# Substitutions in a nanobody against the molybdopterin synthase catalytic subunit

The target was the catalytic subunit of molybdopterin synthase from Thermodesulfobacteriota, an enzyme of molybdenum cofactor biosynthesis. The site comprised two helical stretches and an adjoining loop, with charged, polar and hydrophobic side chains close together. All structures and binding effects described here were predicted by computation, and none was measured.

Target sequence: MFKVISSAEEMPSLDSLIQEINEKAQGKIGLVFSYTGIVREYSRNGTKVKGVRIKVDRDKLAEIIEEAQKLPGIFEVRAFVREGELKVGDYVMRLVGAGDFRDNVINSLTNVLNQIKESVTYKEEIPA

Starting nanobody sequence: EVQLVESGGGLVQAGGSLRLSCVASGIGANLDIMAWYRQPPGNERDWVATILGDGTKYADSVKGRFTVSRDNAKNTLYLQMNSLEPEDTATYYCWDLIKRIWGQGTLVTVSS

The two are predicted to dock like this:
């Protein structure tokens, strides 16, 4: 499951996501692994930043998340990606992966995250 | 440019076995995350199996009968198909999940 949310929308809490998935899994998962992306006040090269503008390729996100459900050890992957203009401290993305064993889930979720960053999200930093 | 080429398909009797190969070639070719799909005649493409690192996952319809593996030295992905049934008749494709590239397909026909 995935959702593209506006810059004004609240992201679902990690606690609520974990509880929903664990109840659905009925004993079939051993862990939940998550990533939350946050807008920093500086770029990778140290330049000051006051915000970012994010565009999301929805079709590509849908494909990646559907394929993610088929990765080894995965019970469920959920992604929430914010689109629009975000300020420092705002959440950009929340990615949650639940599954059987630590290596399976961490490896799978890392690959999903990398695919999203490479081909789904387009980030334009707004200089300070 | 990466290319995927499947081979090993053919005509086989029910209960028989086949091993399919998918060779990846070109600059940047690798087999980090790979999958097998199949398309039965006149139907949509169905997922069969995925491999990531040492981990594997199978569709329920093939679990216990099919085994996916790879040889990184040869840039080759394999699908070992045992106890074949007529319902396994399809064109089999390999899929690179990272590069999002399909192979050309190899036809498997399982006769009764």
């Amino acid at each position: 499951m995935f959702k593209v949310i506006s810059s004004a929308e609240e992201m679902p809490s990690l606690d609520s996501l974990i509880q929903e998935i664990n109840e659905k899994a009925q004993g079939k998962i051993g862990l939940v692994f998550s990533y939350t992306g946050i807008v920093r006040e500086y770029s990778r090269n140290g330049t000051k930043v006051k915000g970012v503008r994010i565009k999301v390729d929805r079709d590509k996100l849908a494909e990646i998340i559907e394929e993610a459900q088929k990765l080894p050890g995965i019970f469920e992957v959920r992604a929430f990606v914010r689109e629009g203009e975000l300020k420092v401290g705002d959440y950009v993305m929340r990615l949650v992966g639940a599954g059987d064993f630590r290596d399976n889930v961490i490896n799978s979720l890392t690959n999903v995250l990398n695919q999203i960053k490479e081909s789904v999200t387009y980030k334009e930093e707004i200089p300070a | 440019e990466v290319q995927l080429v499947e081979s090993g398909g053919g005509l086989v009797q029910a209960g028989g076995s086949l091993r399919l190969s998918c060779v990846a070639s070109g600059i940047g070719a690798n087999l980090d995350i790979m999958a097998w799909y199949r398309q039965p005649p006149g139907n949509e493409r169905d997922w069969v199996a995925t491999i990531l690192g040492d981990g594997t996952k199978y569709a329920d319809s093939v679990k216990g009968r099919f085994t996916v593996s790879r040889d990184n030295a040869k840039n080759t992905l394999y699908l070992q198909m045992n106890s074949l049934e007529p319902e396994d008749t399809a064109t089999y494709y390999c899929w690179d999940l990272i590069k999002r590239i399909w192979g050309q397909g190899t036809l498997v026909t399982v006769s009764s």

Residues are numbered sequentially along each chain, without an antibody numbering scheme. In the starting model, the nanobody's CDR3 met the target's Glu63, Glu67 and Gln115, while CDR2 lay against the loop around target Pro72. Ile33 of CDR1 touched target Asn111, and framework Trp47 rested on target Lys70.

Every substitution was made in the nanobody. Each mutant was built from and compared with the best design so far, called the reference.

## Mutant 1: W95R

Trp95 in CDR3 lay against target Glu67 and formed a hydrogen bond with it. Arginine in its place was predicted to strengthen binding, and the mutant became the reference.

Arg95 formed salt bridges with target Glu63 and Glu67, so its positive charge probably suited this acidic patch better than a neutral ring. Nanobody Arg100 also gained a hydrogen bond to target Gln115, while Leu52, Lys57 and Ile98 lost some packing.

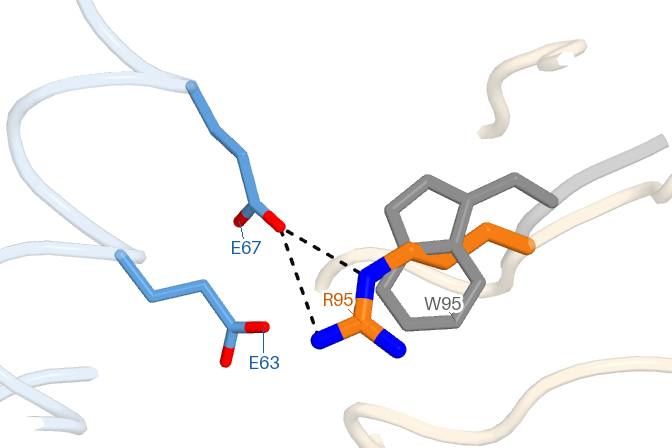
W95R near Glu63 and Glu67, with the old side chain in gray, the new one in orange and target residues in blue. In every panel, a dashed line is a polar contact in that particular model; a bond that most other predictions lack is treated as absent in the text.

## Mutant 2: D32P

Asp32 in CDR1 had no consistent contact with the target. Proline here was predicted to leave binding about the same, and the reference was kept.

Pro32 made no lasting contact either, although nanobody Ile98 regained its packing on target Gln115. The position apparently lay far enough from the interface to tolerate the change.

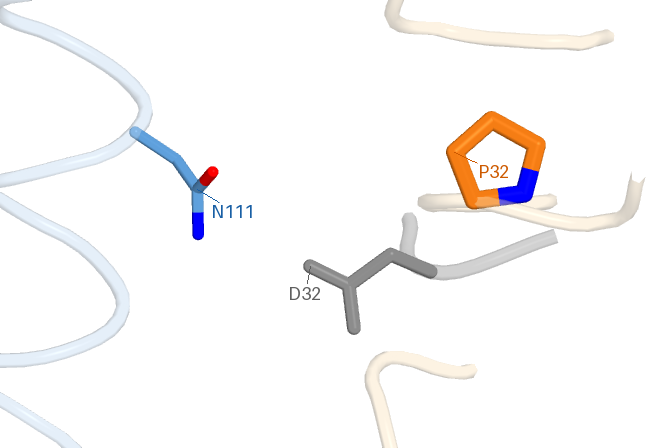
D32P, shown with target Asn111.

## Mutant 3: G55P and R95Q

Gly55 in CDR2 only grazed target Pro72, whereas Arg95 paired with target Glu63 and Glu67. Together, proline at 55 and glutamine at 95 were predicted to weaken binding greatly.

No reliable binding arrangement emerged. Glutamine lacks the charge for salt bridges, and proline could have strained the CDR2 turn, but their effects could not be separated.

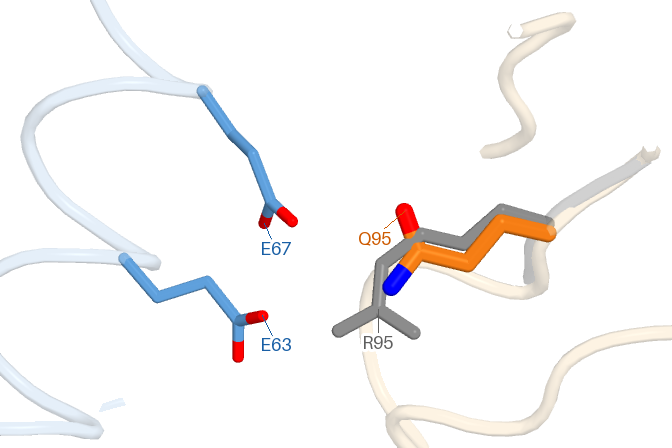
R95Q near target Glu63 and Glu67, with the mutant overlaid on the reference's pose.

## Mutant 4: T56V and R95N

This mutant put valine at Thr56, a CDR2 residue that brushed target Pro72, and asparagine at Arg95, the partner of the target glutamates. The pair was predicted to weaken binding sharply.

The nanobody could not be placed with confidence. Short, neutral asparagine was a plausible cause, though the valine may have contributed.

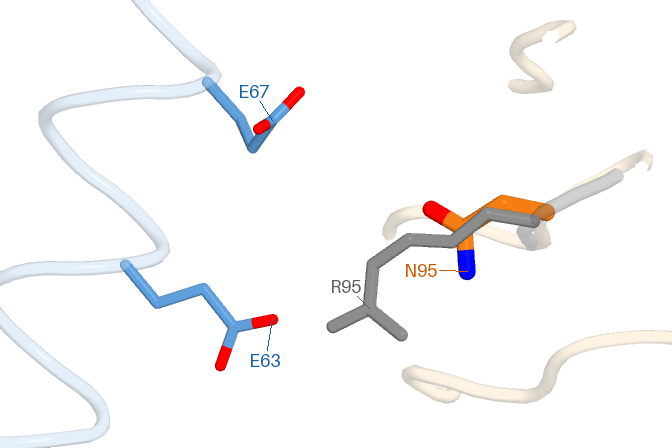
R95N beside target Glu63 and Glu67.

## Mutant 5: T50M

Thr50 in CDR2 sat in slight contact with target Lys70, Leu71 and Pro72. Methionine was predicted to weaken binding severely.

With no trustworthy model of the complex, the cause remained uncertain. The longer side chain may have lacked room beside the target loop, since light contact need not mean spare space.

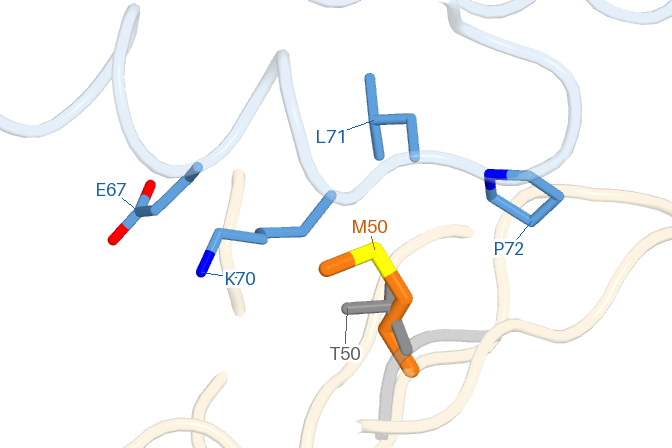
T50M near target Glu67, Lys70, Leu71 and Pro72, with the mutant overlaid on the reference's pose.

## Mutant 6: L52V and L97F

Leu52 in CDR2 rested on target Leu71 and Pro72, and Leu97 in CDR3 on target Glu67. Changing them to valine and phenylalanine, respectively, was predicted to strengthen binding greatly. Both joined Arg95 in the new reference.

Val52 touched only Pro72. Phe97, however, spread across target Glu67, Leu71 and Gln115, and its backbone formed a hydrogen bond with Gln115. Nanobody Ile98 also reached target Asn111. The broad ring plausibly filled the space between the helices better, but this mutant alone could not apportion the gain.

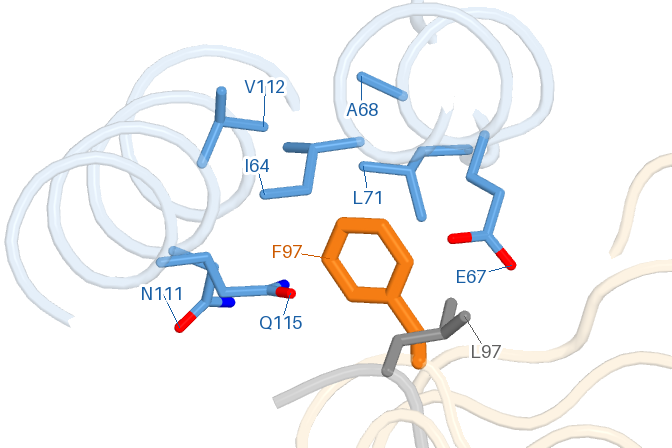
L97F among target Ile64, Glu67, Ala68, Leu71, Asn111, Val112 and Gln115.

## Mutant 7: F97A

Phe97, which covered target Glu67, Leu71 and Gln115, was changed to alanine. The substitution was predicted to weaken binding.

Ala97 scarcely reached Glu67 and Gln115. Nanobody Ile33 gained contact with target Leu71, but Thr50 lost a hydrogen bond that it made to the target's Lys70 backbone in the reference. A methyl group probably left too much of the surface uncovered.

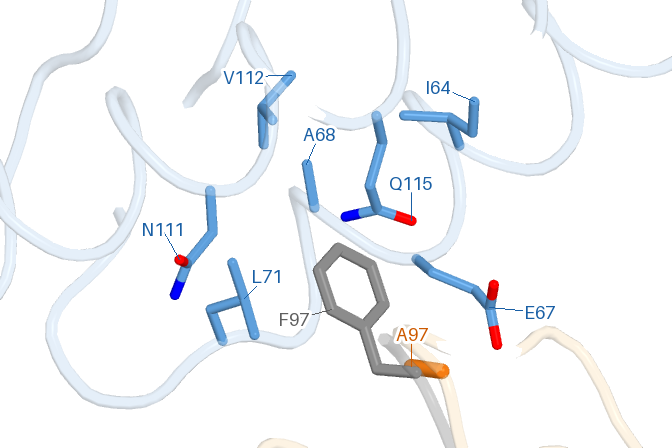
F97A among target Ile64, Glu67, Ala68, Leu71, Asn111, Val112 and Gln115.

## Mutant 8: I33T

Ile33 in CDR1 leaned on target Asn111. With threonine there, binding was predicted to weaken substantially.

Thr33 kept that contact and added a hydrogen bond to Asn111, and nanobody Val52 reached target Asn107. However, Arg95 lost its salt bridge to target Glu63, and Phe97 lost its hold on target Gln115. The larger, nonpolar isoleucine may have helped to seat CDR3, a role that a new hydrogen bond could not replace.

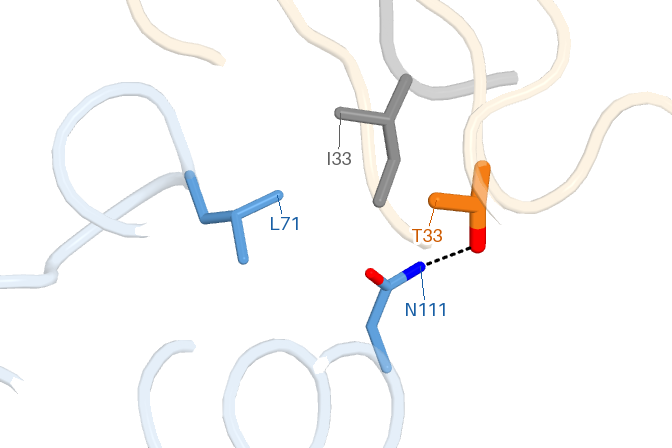
I33T beside target Leu71 and Asn111.

## Mutant 9: R95Y

Arg95, which bridged target Glu63 and Glu67, was replaced by tyrosine. A large weakening of binding was predicted.

No dependable complex was obtained. Tyrosine can donate a hydrogen bond but cannot balance the acidic patch's charge. That was probably only part of the reason, because the starting design had docked with neutral tryptophan here.

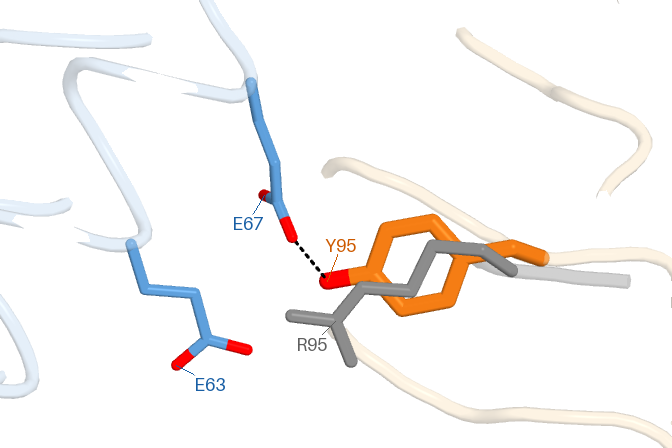
R95Y beside target Glu63 and Glu67.

## Mutant 10: R100N

Arg100 in CDR3 formed salt bridges with target Glu63 and Glu67, lay against Glu63 and Ile64, and donated a hydrogen bond to Gln115. Asparagine was predicted to weaken binding greatly.

The nanobody's placement became uncertain. Asparagine presumably lacked both the charge and the reach to link the two helices.

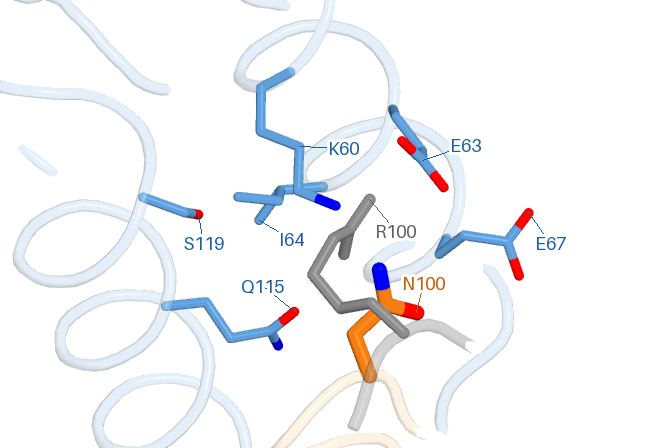
R100N among target Lys60, Glu63, Ile64, Glu67, Gln115 and Ser119.

## Mutant 11: R100P

Proline took the place of Arg100 and its links to target Glu63, Ile64, Glu67 and Gln115. This was predicted to weaken binding drastically.

The modelling gave no convincing arrangement. Proline offers neither charge nor a hydrogen bond donor, and its ring may also have distorted CDR3.

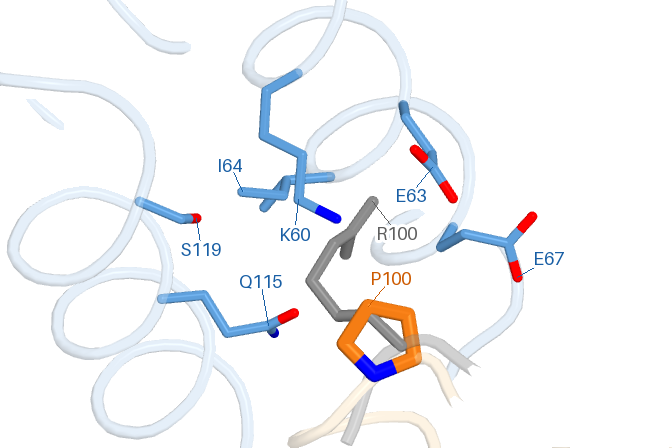
R100P among target Lys60, Glu63, Ile64, Glu67, Gln115 and Ser119.

## Mutant 12: R95S

Serine was substituted for Arg95, which paired with target Glu63 and Glu67. Binding was predicted to become much weaker.

The complex could not be modelled reliably. Serine was likely too short to reach the glutamates, and it supplied neither arginine's charge nor tryptophan's bulk.

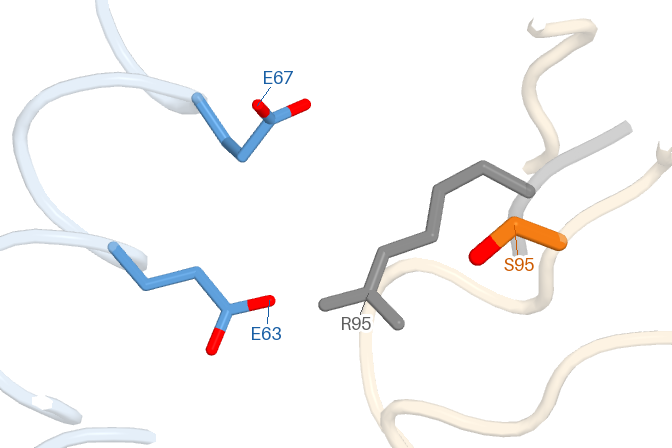
R95S beside target Glu63 and Glu67.

## Mutant 13: K57W

Lys57 in CDR2 formed hydrogen bonds with the target backbone at Gln69 and Ile74 while lying along Lys70 and Pro72. Tryptophan was predicted to weaken binding severely.

No credible docking resulted. A lysine's flexible chain can deliver its amino group to several exposed backbone carbonyls at once, which a rigid indole probably could not imitate.

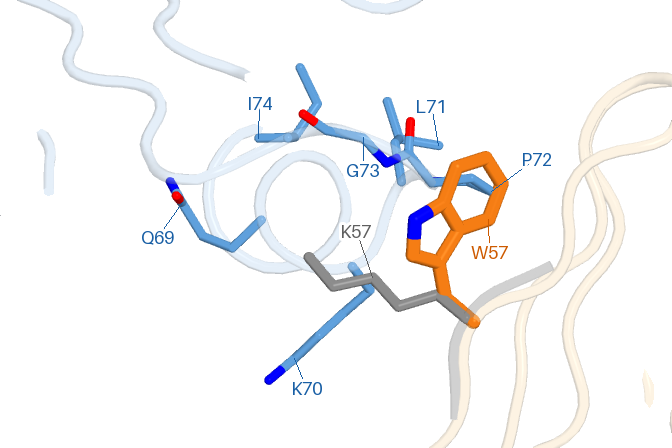
K57W near target Gln69, Lys70, Leu71, Pro72, Gly73 and Ile74, with the mutant overlaid on the reference's pose.

## Mutant 14: F97L

Phe97, in contact with target Glu67, Leu71 and Gln115, was returned to leucine while Val52 stayed. The reversion was predicted to weaken binding greatly.

Leu97 touched only Glu67, and nanobody Thr50 lost its hydrogen bond to target Lys70. This isolated the value of phenylalanine and suggested that it had driven the gain in mutant 6. The contacts did not explain why leucine fared worse than alanine.

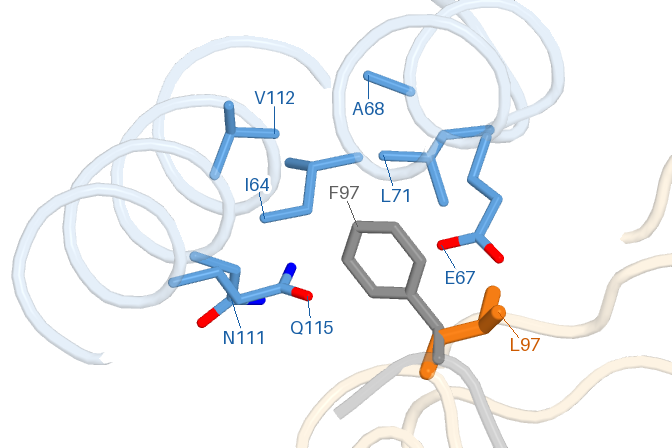
F97L among target Ile64, Glu67, Ala68, Leu71, Asn111, Val112 and Gln115.

## Mutant 15: R100K

Arg100, which engaged target Glu63, Ile64, Glu67 and Gln115, was exchanged for lysine. The exchange was predicted to weaken binding considerably.

Lys100 kept the Glu67 salt bridge and the Gln115 hydrogen bond but lost Glu63 and Ile64. Nanobody Phe97 shifted from target Gln115 toward Lys70, and Ile98 left target Asn111. Charge alone seemed insufficient, perhaps because arginine's broad guanidinium group can serve more partners at once.

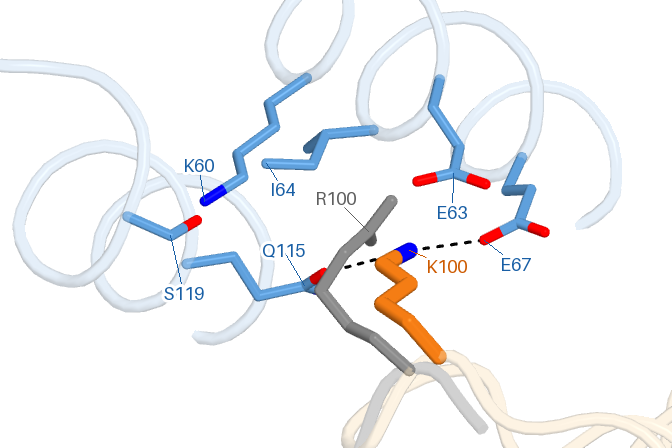
R100K among target Lys60, Glu63, Ile64, Glu67, Gln115 and Ser119.

## Mutant 16: V52Q and F97A

Val52, resting on target Pro72, became glutamine, and Phe97, spanning target Glu67, Leu71 and Gln115, became alanine. The combination was predicted to weaken binding.

Gln52 still touched only Pro72, and the other contacts changed as they had with F97A alone. The missing ring therefore probably accounted for the loss, with glutamine making little difference.

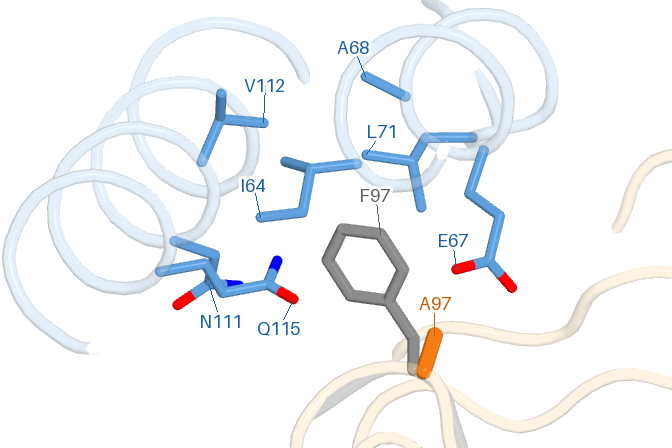
F97A in the double mutant, among target Ile64, Glu67, Ala68, Leu71, Asn111, Val112 and Gln115.

## Mutant 17: V52W

Val52, whose target partner was Pro72, was replaced by tryptophan. This was predicted to strengthen binding, and the mutant became the reference.

Trp52 stretched from target Leu71 and Pro72 to Asn107 and Ser108, and nanobody Ile33 gained contact with Leu71. Phe97 lost its contacts with target Gln115, and Ile98 left target Asn111. Covering the surface between loop and helix with a large ring apparently outweighed those losses.

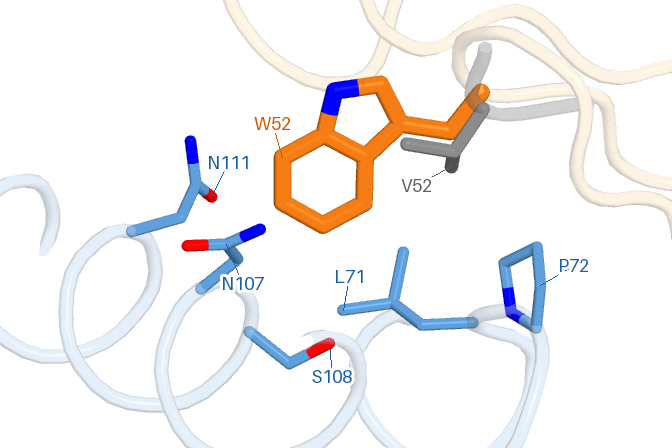
V52W among target Leu71, Pro72, Asn107, Ser108 and Asn111.

## Mutant 18: T56V

Thr56, in marginal contact with target Pro72, was changed to valine on its own. Binding was predicted to weaken, so the reference was kept.

Val56 touched Pro72 just as lightly, and nanobody Phe97 regained packing on target Gln115. The contacts did not explain the decline, though threonine's hydroxyl may have helped to shape CDR2.

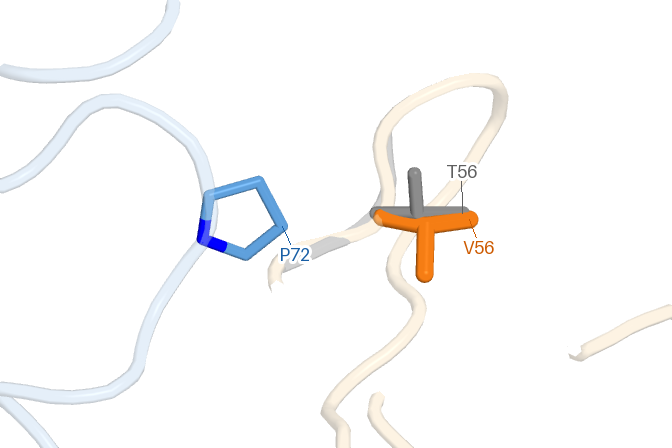
T56V beside target Pro72.

## The resulting design

Mutant 17 was the best design overall, differing from the start by L52W, W95R and L97F. Its interface was modelled with confidence, and it was predicted to bind much more strongly than the starting nanobody.

Final sequence: EVQLVESGGGLVQAGGSLRLSCVASGIGANLDIMAWYRQPPGNERDWVATIWGDGTKYADSVKGRFTVSRDNAKNTLYLQMNSLEPEDTATYYCRDFIKRIWGQGTLVTVSS

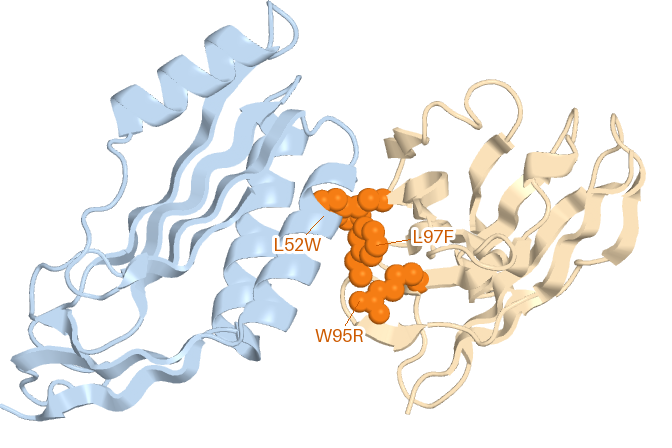
The final complex, with the target in pale blue, the nanobody in pale orange and the side chains that differ from the start as orange spheres.

## What this target wants from a binder

The predictions favored arginine at nanobody positions 95 and 100, facing the target's acidic helix. In the final model, Arg95 paired with Glu63 and Glu67, while Arg100 linked Glu63 to Gln115. They also favored aromatic rings around target Leu71, with phenylalanine at 97 reaching toward Glu67 and tryptophan at 52 covering Pro72, Asn107 and Ser108. Nonpolar Ile33 contributed to the same patch.

Along the target loop, the models favored keeping Lys57 and Thr50, which bonded to its backbone. Trp47 stayed on target Lys70 but was never varied, and position 32 tolerated proline.

The predictions argued against neutral residues at 95 or 100, lysine at 100, smaller side chains at 97, threonine at 33, methionine at 50, valine at 56 and tryptophan at 57. Added bulk was favored at 52 and 97, where it covered more of the target without displacing the charged pairs entirely.